Side-chain swaps in a nanobody against glutathione S-transferase

The target was glutathione S-transferase from Actinomycetes: MILHICPRDAWDPSAASYEGDTLATEGFIHCSPPDWVHVPATARFRGRTDLLVLEIDPALVDVPVVWEDGVPPSPDGRQFPHIYGPLPVSAVMTVSPYPPREDGSFPPLG

The starting nanobody, numbered sequentially along its chain, was: EVQLVESGGGLVQPGGSLRLSCAASGFTFSFFFMAWYRQAPGKGRELVAGISKSGSTYYADSVKGRFTISRDNAKNTLYLQMNSLRPEDTAVYYCAAFVRSPYNPYISIPYWGQGTLVTVSS

The two are predicted to dock like this:
């Protein structure tokens, strides 16, 4: 499983595919492994209460999935999965709210 | 060694057409997802069009109806036919191949060409 974070308003379960904000501007959809999703969540979305976590089965993704440096690169060289194309909605297995802690940080999920 | 060599870029007036080519070698061309990306100065790399091994295509909304991606597996060549060109199509265009990892079939390794410049200017 690989995870994607998006605002509730960006998710349409009736669509054929999901592109997010970054496919057009960066060329891929940002994802994270479950044990590290809280780091980019906290860095980019601190305190946001409207986030969803999309759990994605990479076996069902029909566009390339590339593991490479994050944006910005992690100091420890950790790689992140990036989806180079529109994400089929059928590849999303679970959609869950992802609320922050009281201090605005996000808890680990893996 | 994977190599991707783009050609066909140039200067063209708005409303004109260009056909980009990407000659591929060093891998089994017909097995993998291929795509065209572009990058304008000061902007991120944008996915323009993609084509699967089976021929299924994807196009960015900004180019739908104007650009056509195709592949010729016998010639190991990817194409992008660009019609009705606009100044906002000005960019360096990159050929990309996404070759599956030998260690995990659900992971791809990207390979990029050096790019070919397209300038659309009156």
């Amino acid at each position: 499983m690989i995870l994607h974070i998006c605002p509730r308003d960006a998710w349409d379960p009736s669509a054929a595919s999901y592109e997010g904000d970054t496919l057009a501007t960066e060329g891929f959809i940002h994802c994270s492994p479950p044990d590290w999703v809280h780091v980019p969540a906290t860095a980019r979305f601190r305190g946001r209460t409207d986030l969803l976590v999309l759990e994605i089965d990479p076996a069902l993704v029909d566009v390339p999935v590339v593991w490479e440096d994050g944006v910005p690169p992690s100091p420890d060289g950790r790689q992140f999965p990036h989806i180079y194309g529109p994400l089929p909605v059928s590849a999303v297995m679970t959609v869950s709210p992802y609320p922050p802690r009281e201090d605005g940080s996000f808890p680990p999920l893996g | 060694e994977v190599q991707l060599v783009e050609s066909g870029g140039g200067l063209v007036q708005p409303g004109g057409s260009l056909r980009l080519s990407c000659a591929a070698s060093g891998f089994t061309f017909s097995f993998f997802f291929m795509a065209w990306y572009r990058q304008a100065p000061g902007k991120g790399r944008e996915l323009v069009a993609g084509i699967s091994k089976s021929g299924s295509t994807y196009y960015a909304d900004s180019v739908k109806g104007r650009f056509t991606i195709s592949r010729d597996n016998a010639k190991n060549t990817l194409y992008l036919q660009m019609n009705s060109l606009r100044p906002e199509d000005t960019a360096v265009y990159y050929c990309a191949a996404f070759v599956r990892s030998p260690y995990n079939p659900y992971i791809s390794i990207p390979y990029w060409g050096q790019g070919t410049l397209v300038t659309v200017s009156s």

All structures and binding outcomes described here were computed by a predictive model, and none was measured.

The first mutant put tyrosine in place of the nanobody's Phe98, lysine in place of Tyr106 and leucine in place of Ile107. In the prediction it looked like a far worse binder than the parent sequence. Phe98 had rested on target Pro64, Val66 and Tyr84, Tyr106 on target Pro58 and Ala59, and Ile107 on target Trp67. Added polarity may have suited these largely nonpolar surfaces poorly, but no reliable pose emerged.

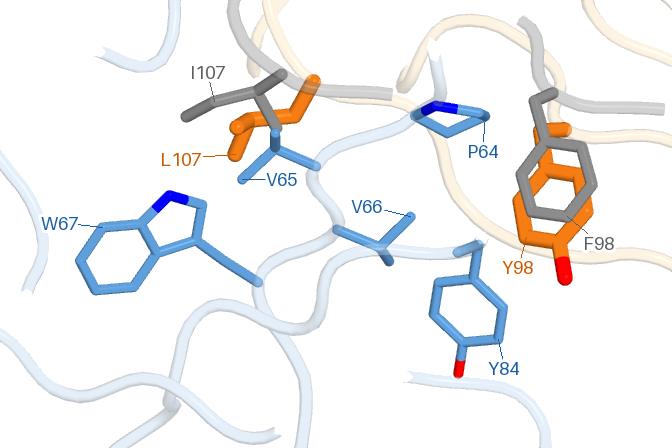
Tyrosine for Phe98 and leucine for Ile107 near target Pro64, Val66, Trp67 and Tyr84, with old side chains gray, new ones orange and target residues blue. The close-ups each come from a single predicted structure, whose polar contacts are dashed; some don't hold up in repeat predictions, and the text doesn't count them.

With tyrosine in place of Phe33 and aspartate in place of Pro110, the nanobody was predicted to bind far worse and could not be placed confidently. Phe33 had touched target Val63 and Pro64, and Pro110 target Val66. Burying a charge against valine is costly, making aspartate the likelier cause.

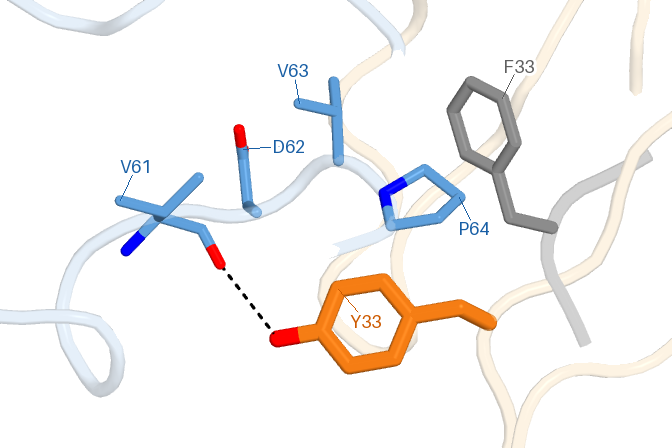
Tyrosine for Phe33 near target Val63 and Pro64.

Isoleucine in place of Tyr58 and methionine in place of Ser108 looked, in silico, like a large downgrade. Tyr58 had lain against target Pro86, while Ser108 had touched target Pro64 and shared a backbone hydrogen bond with target Val65. The mutant had no dependable pose, and neither swap could be singled out.

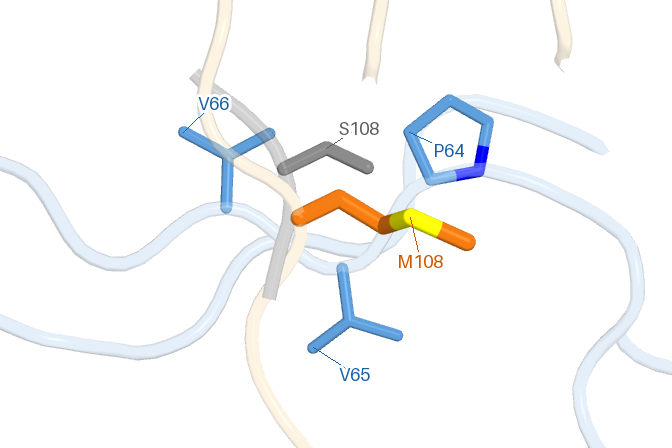
Methionine for Ser108 near target Pro64, Val65 and Val66.

Leucine in place of Tyr106 raised predicted binding, and this mutant became the parent sequence. Leucine met target Pro58 and Ala59 just as tyrosine had, suggesting that this small, nonpolar helical patch needed no aromatic ring.

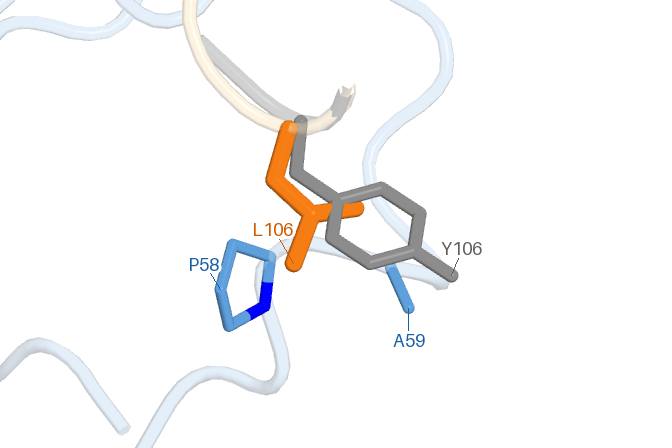
Leucine for Tyr106 near target Pro58 and Ala59.

The mutant with tyrosine in place of Phe33, valine in place of Leu106 and threonine in place of Ser108 was modelled as a worse binder than the parent sequence. Tyr33 kept the old contacts, but the shorter Val106 had no steady partner. Thr108 traded target Pro64 and the Val65 hydrogen bond for target Val66, and the nanobody's Ile107 left target Trp67. The third binding loop, CDR3, had apparently loosened.

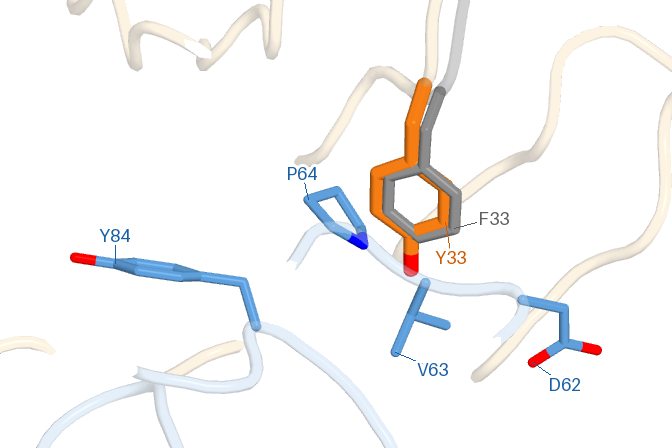
Tyrosine for Phe33 near target Val63, Pro64 and Tyr84.

With proline in place of Tyr58 and methionine in place of both Phe98 and Ser108, binding was expected to be much weaker, and no credible pose was found. In the parent sequence, Tyr58 touched target Glu19 and Pro86 and hydrogen-bonded to the glutamate. Removing two aromatic rings while altering the partner of target Val65 may have cost too much at once.

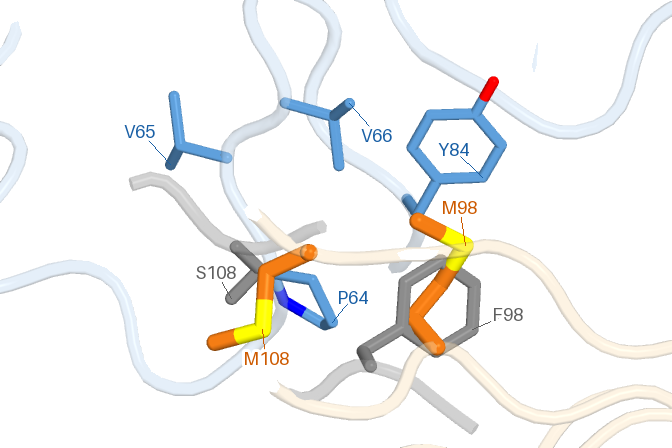
Methionine for Phe98 and Ser108 near target Pro64, Val65, Val66 and Tyr84.

Tyrosine in place of Phe33, serine in place of Lys53 and tyrosine in place of Leu106 were computed to be an upgrade, and all three were carried forward. Positions 33 and 106 kept their target partners, and position 53 had no steady contact before or after, so the contacts did not explain the gain.

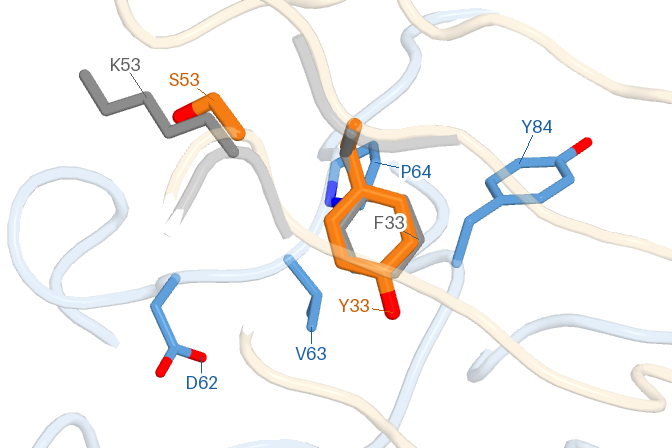
Tyrosine for Phe33 and serine for Lys53, with target Asp62, Val63 and Pro64.

Leucine in place of Tyr58, asparagine in place of Ser108 and serine in place of Pro110 sharply lowered predicted binding and left the pose uncertain. Leucine's side chain could not hydrogen-bond to target Glu19. The other swaps may have unsettled the loop beside target Val65 and Val66, since serine lacks proline's rigid, nonpolar ring.

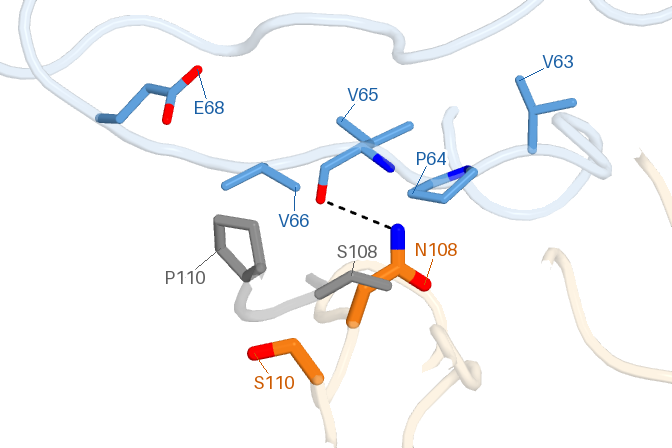
Asparagine for Ser108 and serine for Pro110 near target Pro64, Val65 and Val66.

The mutant with threonine in place of Phe32, leucine in place of Phe98 and alanine in place of Ser108 looked far weaker than the parent sequence in the model, with no trustworthy pose. Phe32 had made no steady contact, so suspicion fell on the loss of the ring against target Pro64, Val66 and Tyr84, and of the serine beside target Val65.

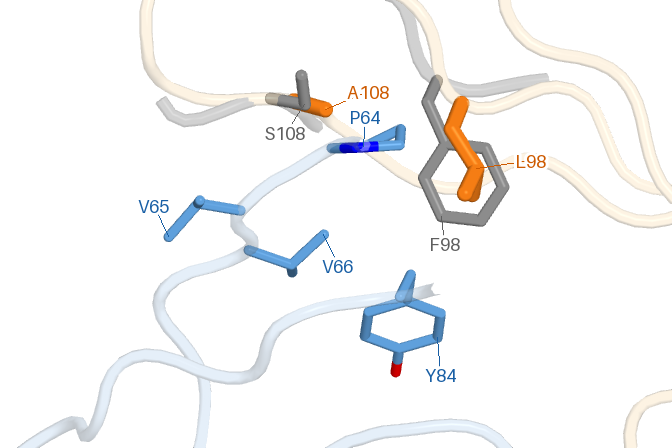
Alanine for Ser108 and leucine for Phe98 near target Pro64, Val65, Val66 and Tyr84.

With threonine in place of Tyr33, arginine in place of Tyr106 and isoleucine in place of Ser108, the nanobody was predicted to bind worse, and its pose shifted. Thr33 kept target Pro64 but lost Val63, Arg106 found no steady partner, and Ile108 gave up the backbone hydrogen bond and moved to target Val66. Tyr58 left target Glu19 for Val63, and Ile107 lost target Trp67. The nanobody's Glu46 gained target Ala24, but its Asp61 approached target Glu19, a probably repulsive pairing.

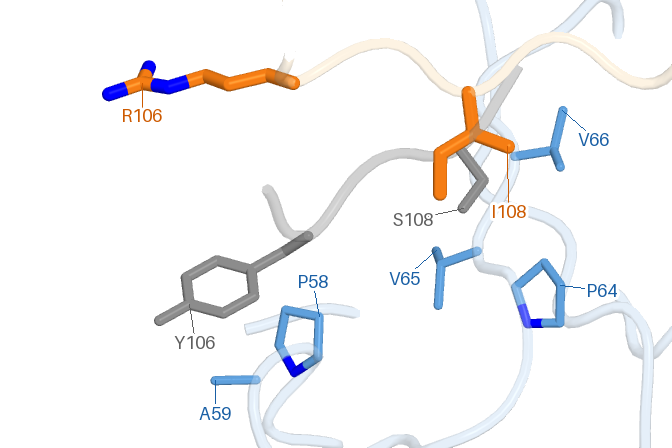
Isoleucine for Ser108 and arginine for Tyr106, with target Pro58, Ala59, Val65 and Val66.

Tryptophan in place of Tyr33 looked like a wash in silico, and the parent sequence stood. Both rings lay on target Val63 and Pro64, so the extra bulk apparently added little.

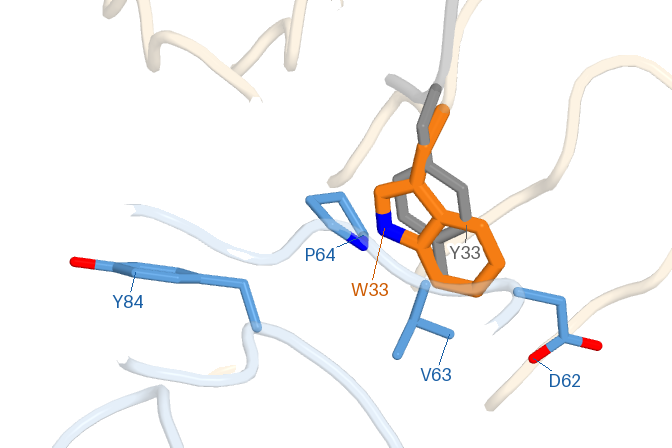
Tryptophan for Tyr33 near target Val63 and Pro64.

Tryptophan in place of Tyr33, combined with lysine in place of Arg100 and leucine in place of Tyr106, raised predicted binding and gave a new parent sequence. Positions 33 and 106 kept their partners, position 100 still had no steady contact, and the nanobody's Glu46 reached target Ala24. Leucine, which had helped alone earlier, plausibly contributed, but its share was not isolated.

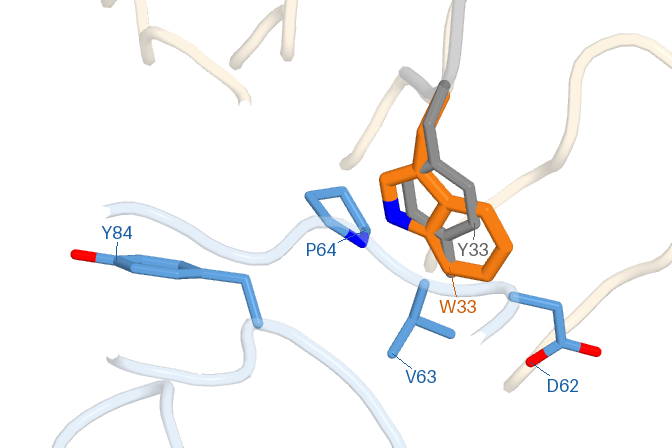
Tryptophan for Tyr33, with target Asp62, Val63, Pro64 and Tyr84.

The mutant with arginine in place of Tyr58 and valine in place of Leu106 was modelled as a far poorer binder than the parent sequence. Arg58 kept target Pro86 and formed a salt bridge with target Asp62, but lost target Leu23 and Glu19, including the hydrogen bond. The nanobody's Leu47 also left target Leu23, and its Asp61 neared the like charge of target Glu19. Val106 still touched target Pro58 and Ala59, so the salt bridge was probably a poor exchange for what tyrosine had supplied.

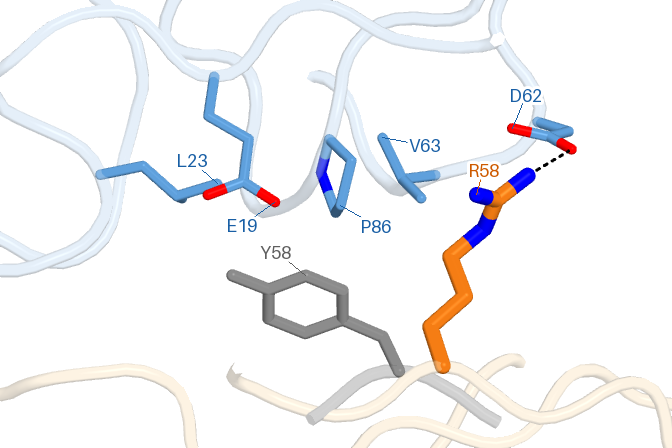
Arginine for Tyr58 near target Glu19, Leu23, Asp62 and Pro86.

With tyrosine in place of both Trp33 and Leu106, the nanobody was expected to bind about equally well, and the parent sequence was retained. Both positions held their contacts. The nanobody's Glu46 parted from target Ala24, apparently at little cost.

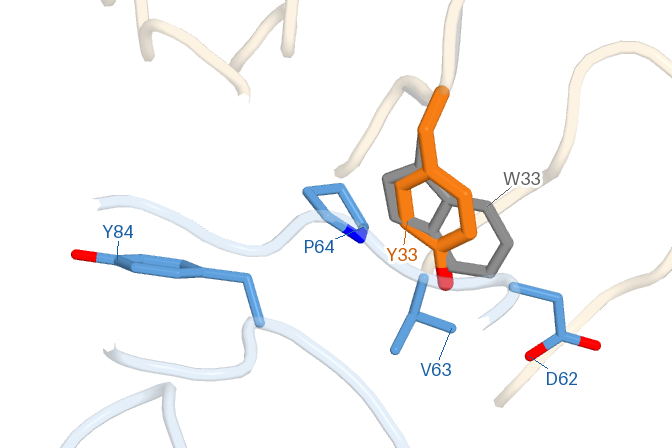
Tyrosine for Trp33 near target Val63 and Pro64.

Phenylalanine in place of Trp33, proline in place of Phe98 and tyrosine in place of Leu106 were computed to be a severe downgrade, without a reliable pose. Phe33 and Tyr106 had both been tolerated in the starting nanobody, which pointed to proline. It could hardly span target Pro64, Val66 and Tyr84 as Phe98 had, and it may have distorted the backbone.

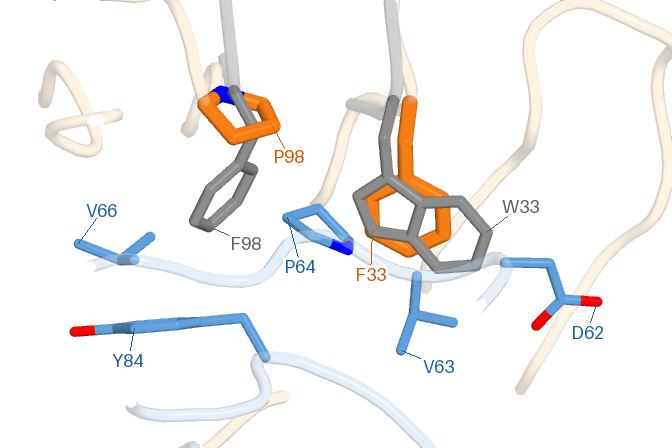
Phenylalanine for Trp33 and proline for Phe98, laid onto the parent sequence's pose, with target Val63, Pro64, Val66 and Tyr84.

Threonine in place of Phe32 and tyrosine in place of Trp33 raised predicted binding, and both were kept. Position 32 had no steady contact in either form, Tyr33 stayed on target Val63 and Pro64, and the nanobody's Glu46 lost target Ala24. These contacts left the gain unexplained.

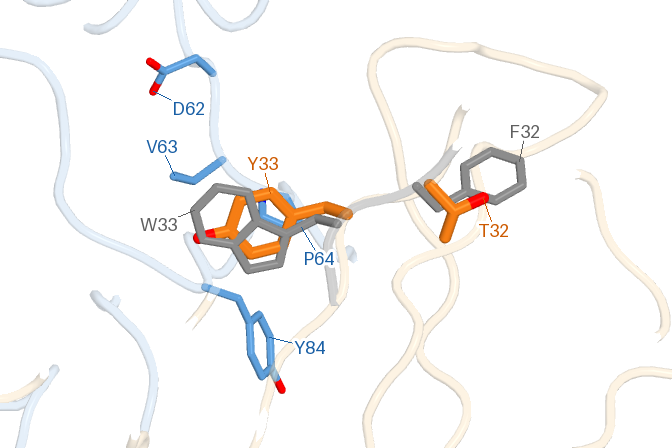
Tyrosine for Trp33 and threonine for Phe32, with target Val63, Pro64 and Tyr84.

This mutant was the best overall, with a confidently modelled interface and far better predicted binding than the start. It carried Thr32, Tyr33, Ser53, Lys100 and Leu106: EVQLVESGGGLVQPGGSLRLSCAASGFTFSFTYMAWYRQAPGKGRELVAGISSSGSTYYADSVKGRFTISRDNAKNTLYLQMNSLRPEDTAVYYCAAFVKSPYNPLISIPYWGQGTLVTVSS

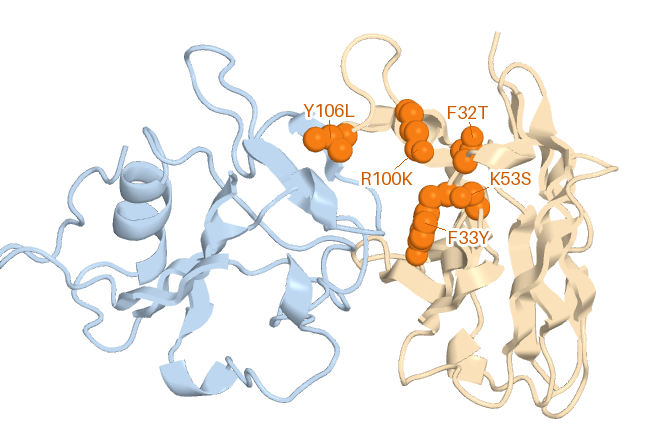
The final complex, with the target pale blue, the nanobody pale orange and side chains that differ from the start as orange spheres.

The predictions favored a largely nonpolar grip on the target's stretch from Val63 to Trp67. On the nanobody, this meant an aromatic ring at position 33 over target Val63 and Pro64, Phe98 against target Pro64, Val66 and Tyr84, Ile107 on target Trp67, and Pro110 on target Val66, with Ser108 pairing its backbone with target Val65. Leucine or tyrosine at position 106 covered target Pro58 and Ala59, while Tyr58 offered a ring to target Pro86 and a hydrogen bond to target Glu19. The unvaried framework residues Tyr37 and Leu47 met target Gly27 and Leu23, respectively.

The predictions disfavored every mutant that replaced the nanobody's Tyr58, Phe98, Ser108 or Pro110, or put valine or a positive charge at position 106. Those swaps always came with others, so their individual costs remained inferences.